# Mutating a minibinder against a Cro/CI family transcriptional regulator

The target is a Cro/CI family transcriptional regulator from Lactobacillaceae.

Target sequence: MSKNRLKEMRKKQSKTLKEISEKTGISDVNLSRYENNKIEPKKSTWEKLAKFYGVRPAYLIGWED

Starting binder sequence: SLSPEEALEIFLVEIFSDYIFNELDMKLDKLKEMKKAGKSEKAKQALIDEILKNAKALAIEVVRNEGRPESVIEKVFQKAKRMLEAEIKKILA

A model of the two together, with the target as the first chain:
């Protein structure tokens, strides 16, 4: 599984997983697993995170620069 | 042999300890920056103490929030502590 940009984007905002969870409604335990490539987010989860971070889903997934 | 309950406990300990390590990653980054900047041993130890204290609080919180038995808390904390201490040792090497 390719390395995604979830941890990078979170660290850019200086936020903990809990803080992202509070703003997105996505489980902080699952956010941890997503950013470490332990599980694959659903399409809707990618879209929600991309909207939250203000980037395209393909950028966040690591398919484009 | 390993019961289904024991297998689940091992899995949860792994997931929750990984979560704790990730939740503290910016404090580990700060420790690395302090080492590079030549901060005092006392200042670095204070951050280490804070990291380990937060790891204990996070172990309690995540186990309770996920509705898991209280008995899992200590196992989660000890695994997270070992992971954090290994990373801290690497940073300070």
């Amino acid at each position: 599984m390719s390395k995604n940009r979830l941890k990078e984007m979170r660290k850019k905002q200086s936020k903990t997983l809990k803080e992202i969870s509070e703003k997105t409604g996505i489980s902080d335990v699952n956010l941890s697993r997503y950013e470490n490539n332990k599980i694959e987010p659903k399409k809707s989860t990618w879209e929600k995170l991309a909207k939250f971070y203000g980037v395209r889903p393909a950028y966040l997934i690591g398919w484009e620069d | 042999s390993l019961s289904p309950e024991e297998a689940l406990e091992i899995f949860l300990v792994e997931i929750f300890s990984d979560y704790i390590f990730n939740e503290l990653d910016m404090k580990l980054d700060k420790l690395k920056e302090m080492k590079k900047a030549g901060k005092s041993e006392k200042a670095k130890q204070a951050l280490i103490d804070e990291i380990l204290k937060n790891a204990k609080a996070l172990a309690i919180e995540v186990v309770r929030n996920e509705g898991r038995p209280e008995s899992v808390i200590e196992k989660v904390f000890q695994k997270a502590k070992r992971m954090l201490e290994a990373e801290i040792k690497k940073i300070l090497a």

All structures here, and all verdicts on whether a mutation helps, harms or preserves binding, are computed rather than measured.

1. The mutations are N65→R and E66→D, and the binder's predicted hold on the target is far tighter. On binder helix 2, N65 has no steady contact, whereas R65 forms a salt bridge with target D28. Binder E66 rests against target V29 but brings its negative charge near D28; the shorter D66 loses both interactions. Added attraction and reduced repulsion may each contribute. This variant becomes the parent, the design on which further mutations are made.

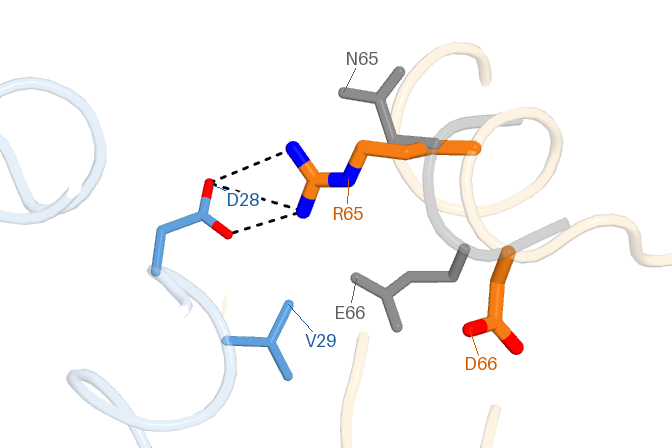
N65→R and E66→D near target D28 and V29, with old side chains in gray, new ones in orange and target residues in blue. Here and below, any dashes link polar atoms that lie close in one sampled model; the description keeps to bonds found in a majority of the models.

2. Together, N22→D and E23→K are expected to weaken the complex greatly. On the parent's helix 1, N22 hydrogen-bonds to target S32 and N36, while E23 bonds to target T16 and the backbone of L17 and K18. The variant cannot be placed reliably. Lysine cannot accept hydrogen bonds from backbone amides, a plausible cause, though this pair does not separate the two effects. The parent stays.

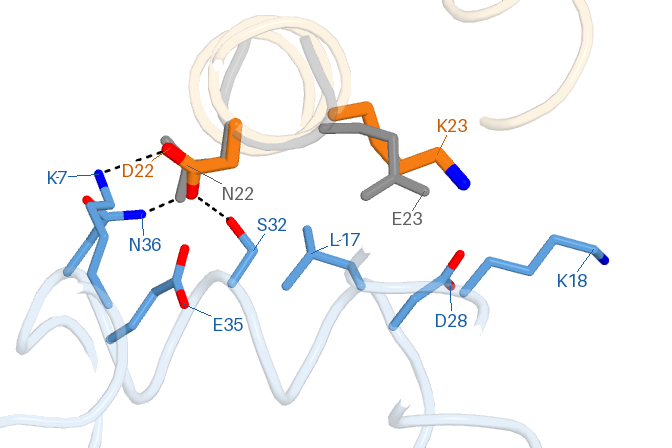
N22→D and E23→K with target K7, L17, K18, D28, S32, E35 and N36.

3. It would seem that F16→Y leaves predicted affinity higher. On binder helix 1, F16 only grazes target V29, while tyrosine settles against it. Elsewhere, binder F11 now meets target R33, binder E14 forms a salt bridge with target K38, and binder N22 gains a hydrogen bond to target K7. The benefit may therefore come from better seating of the whole helix. Y16 is carried forward.

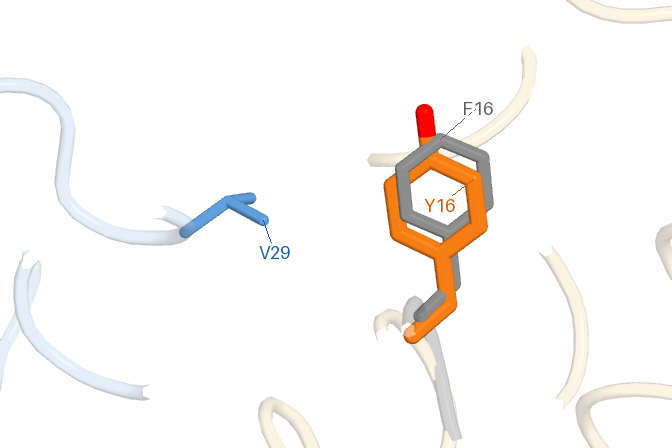
F16→Y beside target V29.

4. For Y16→I with R65→V, the computed verdict is much weaker binding than the parent's. The mutations remove the ring that lies against target V29 and the charge that pairs with target D28, and no dependable binding arrangement emerges. Both replacements are also β-branched, which tends to suit helices poorly. Either could be responsible, and neither is kept.

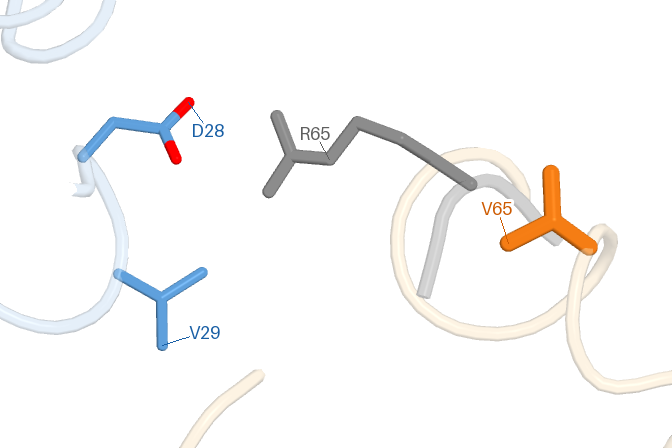
R65→V with target D28 and V29, the variant laid onto the parent's pose.

5. The Y19→I, E23→I double mutant looks like a large step backward in the prediction. Binder Y19, on helix 1, nestles among target L17, D28, V29 and S32 and hydrogen-bonds to D28, while binder E23 engages the target backbone. The variant's position on the target is uncertain. Isoleucine side chains cannot form hydrogen bonds, so the loss may arise at either site or both. The parent is retained.

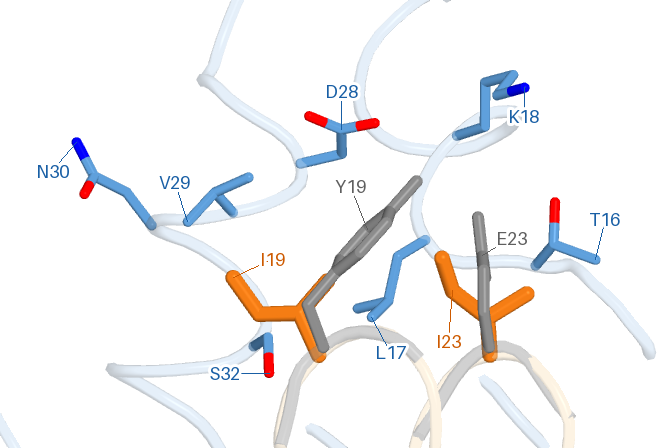
Y19→I and E23→I laid onto the parent's pose, with target T16, L17, K18, D28, V29, N30 and S32.

6. After M26→L, modelled affinity is higher. On binder helix 1, methionine lies along the target's S14, K15 and T16 loop; leucine keeps S14 and K15 but trades T16 for K11. Binder E23 also picks up a hydrogen bond to target T16, touches K18 and no longer sits near the like charge of D28. The more compact leucine may leave this glutamate room to settle. This variant becomes the parent.

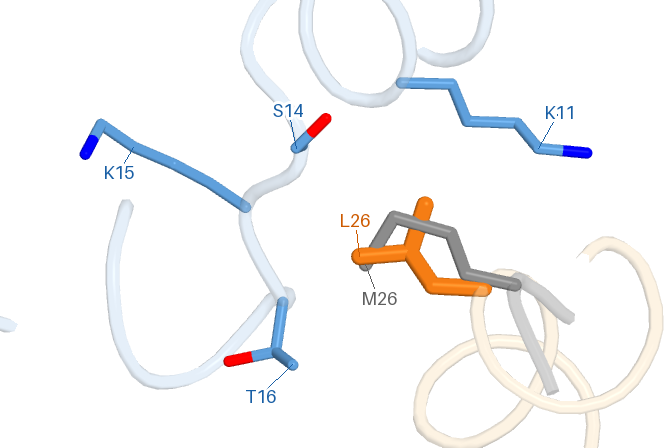
M26→L with target K11, S14, K15 and T16.

7. The mutation is Y19→H, and the predicted hold is far looser. Histidine still touches target L17, D28, V29 and S32 but lacks tyrosine's hydrogen bond to D28. Binder F11, E14 and Y16 also lose their respective contacts with target R33, K38 and V29. Tyrosine's reach and hydroxyl probably help position the helix, and Y19 stays.

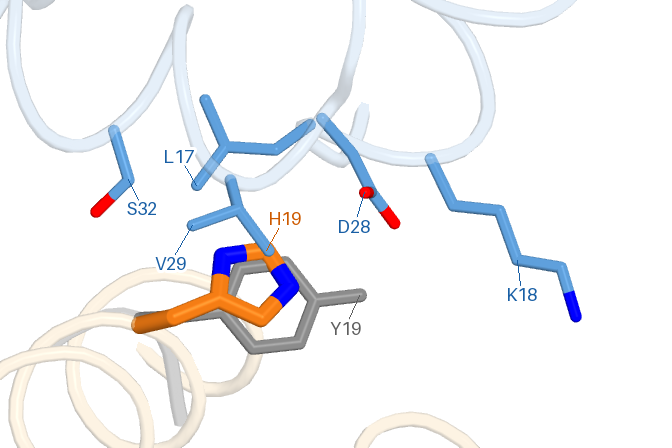
Y19→H among target L17, K18, D28, V29 and S32.

8. Note that D18→Y is expected to weaken the complex. On binder helix 1, aspartate only brushes target S32, N36 and K38, and tyrosine makes similarly faint contact with S32 and N36. These contacts do little to explain the result, though removing a negative charge near target K38 may cost some attraction. The parent keeps D18.

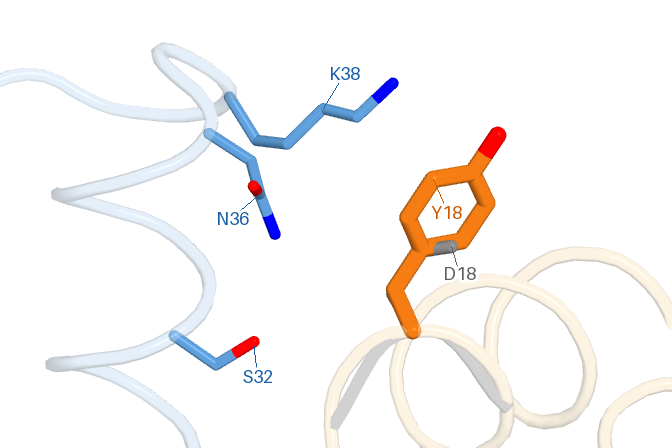
D18→Y near target S32, N36 and K38.

9. It appears that V62→W leaves computed affinity much lower. Valine, on binder helix 2, scarcely reaches target V29, whereas tryptophan presses against both D28 and V29. Meanwhile, binder Y16 loses target V29 and binder F11 loses target R33. The bulky ring seems to gain local contact at the expense of helix 1, and the mutation is dropped.

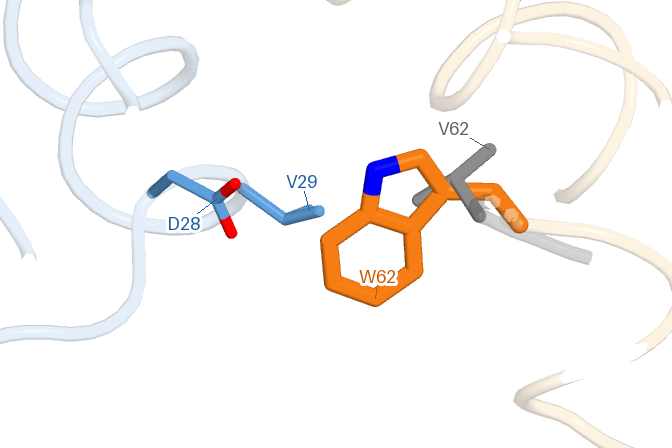
V62→W beside target D28 and V29.

10. For E23→L, the prediction is much weaker binding than the parent's. Leucine still lies against target L17 and K18 but gives up the hydrogen bonds to their backbone and to T16. Binder Y19 also loses touch with target L17. These target residues mark the start of a helix, where exposed backbone amides favor an acceptor, so nonpolar contact is probably a poor substitute. E23 stays.

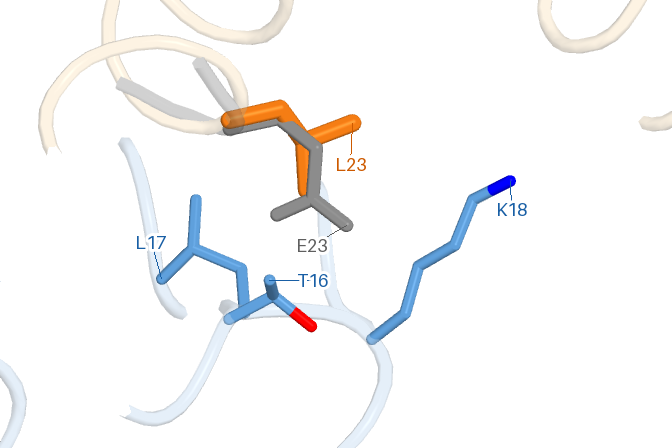
E23→L with target T16, L17 and K18.

11. As modelled, the E23→K, L26→M mutant looks like a major setback. It has no reliable placement, so its new contacts are unknown. Methionine at binder position 26 simply restores the residue that lies along the target loop in variant 3, which does dock convincingly. That points to binder K23, which would offer no acceptor to the target backbone and bring a positive charge near target K18. Neither mutation is kept.

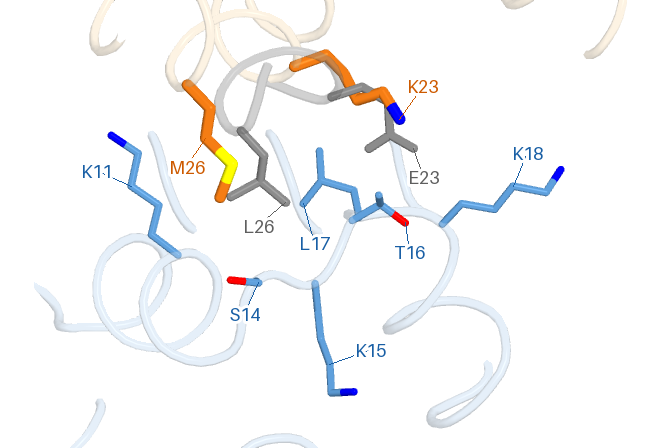
E23→K and L26→M with target K11, S14, K15, T16, L17 and K18.

12. After N22→S, predicted affinity is about the same. The binder's asparagine hydrogen-bonds to target K7, S32 and N36, while the shorter serine keeps only the bond to N36. The lost bonds apparently add little net benefit, perhaps because water can replace them. The parent keeps N22.

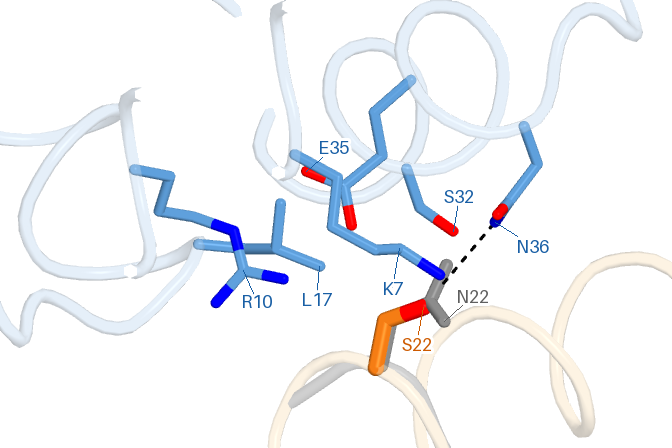
N22→S with target K7, R10, L17, S32, E35 and N36.

13. The mutation is E50→S, and the modelled hold is neither appreciably tighter nor looser. This position on binder helix 2 has no steady contact with the target as either glutamate or serine, which probably explains why size and charge matter so little here. The parent is unchanged.

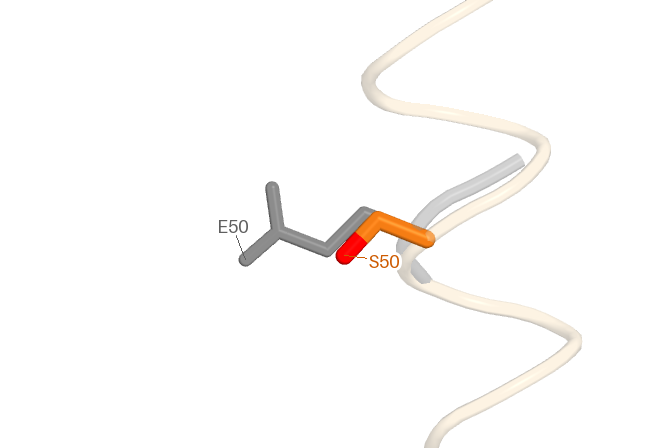
E50→S, with no target residue close enough to be drawn.

14. D25→Y is expected to weaken the complex severely. On binder helix 1, aspartate forms a salt bridge with target R10 and touches K11, although it also lies near the like charge of E35. Tyrosine keeps only the K11 contact. Binder N22 loses its bonds to target K7 and N36, and binder F11 loses target R33. The salt bridge likely outweighs the nearby repulsion and steadies other contacts. D25 stays.

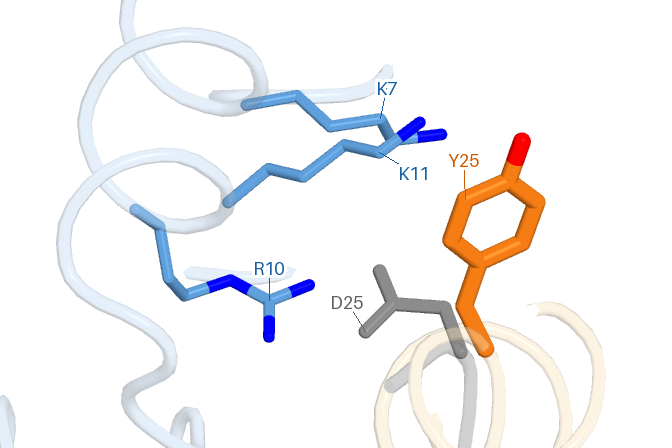
D25→Y with target K7, R10 and K11.

15. It would seem that Y16→L with E23→W leaves predicted affinity far lower. No trustworthy arrangement of the complex emerges. Leucine removes the binder's aromatic contact with target V29, and tryptophan puts a large ring where glutamate accepts hydrogen bonds from target T16, L17 and K18. The earlier results at position 23 cast suspicion on tryptophan, but leucine's share is unknown. Both are discarded.

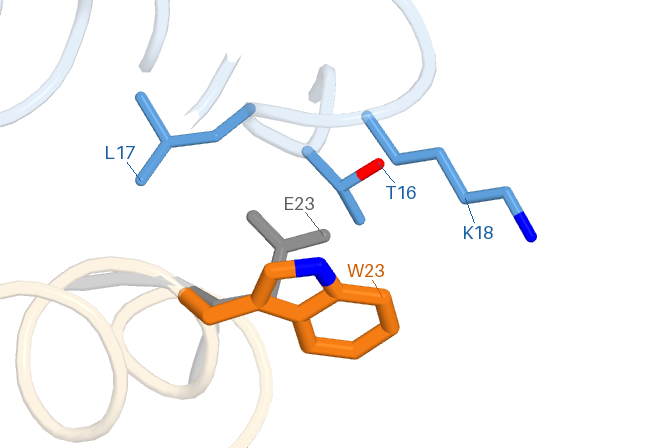
E23→W with target T16, L17 and K18.

16. For E23→Q, computed binding is essentially unchanged from the parent's. Glutamine preserves the hydrogen bonds to target T16 and the backbone of L17 and K18. Its packing against L17 lapses, while binder L26 gains contact with target T16. This suggests that the site needs an acceptor of suitable reach more than a negative charge. With no clear gain, the parent keeps E23.

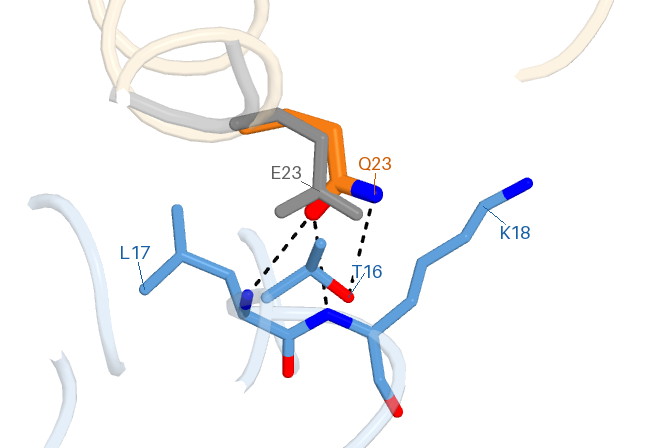
E23→Q beside target T16, L17 and K18.

17. The D25→N mutant looks like a large step backward in predicted binding. Asparagine is nearly the size of aspartate but is neutral and cannot form the salt bridge with target R10. The variant cannot be positioned with confidence. Since tyrosine also fares badly here, the negative charge itself appears to matter, and D25 is retained.

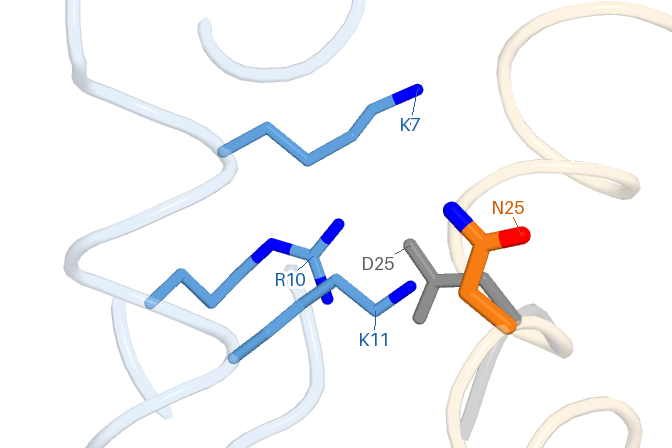
D25→N laid onto the parent's pose, with target K7, R10 and K11.

18. After N22→D and D29→H, expected affinity is about the same. Binder D22 keeps the hydrogen bonds to target S32 and N36 and forms a salt bridge with K7, but sits near the negative E35. Farther along helix 1, binder H29 makes no steady contact, giving up aspartate's salt bridge with target K11. The effects may cancel, or each may be small. The parent stays.

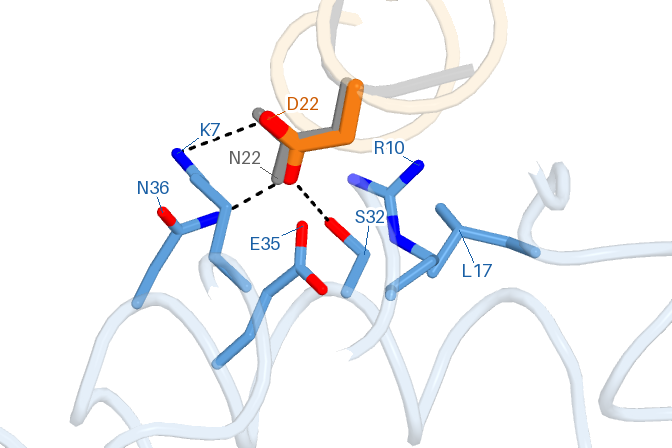
N22→D with target K7, R10, L17, S32, E35 and N36.

The best design overall is variant 6, which carries F16→Y, M26→L, N65→R and E66→D. It is predicted to bind far better than the starting design, and its interface is modelled with confidence.

Final binder sequence: SLSPEEALEIFLVEIYSDYIFNELDLKLDKLKEMKKAGKSEKAKQALIDEILKNAKALAIEVVRRDGRPESVIEKVFQKAKRMLEAEIKKILA

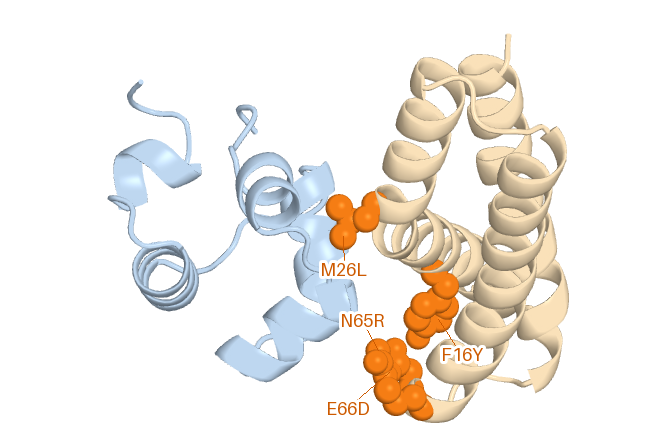
The whole final complex, with the target in pale blue, the binder in pale orange and the side chains that differ from the start as orange spheres.

Against this target, the predictions favor an interface carried by binder positions 19, 23 and 25 on helix 1. Position 19 does best with tyrosine, which fits among target L17, V29 and S32 and hydrogen-bonds to D28. Position 23 calls for an acceptor, glutamate or glutamine, that reaches target T16 and the backbone of L17 and K18. Position 25 calls for a negative charge facing target R10.

Around this core, the predictions prefer tyrosine to phenylalanine at binder position 16, against target V29, and leucine to methionine at 26, against target K11, S14 and K15. On helix 2 they favor R65 and D66 as a pair, which presents a positive charge to target D28 and withdraws a negative one. Binder F11 and I15 against target R33, and salt bridges from binder E14 and E61 to target K38 and K18, also feature in the model, though their importance is untested. There is latitude at binder positions 22 and 50, and perhaps at 29, which changes only alongside 22.

The predictions argue against nonpolar or positive side chains at binder position 23, neutral ones at 25, a smaller ring at 19, and bulky aromatics at 18 or 62, where the parent only skims the target.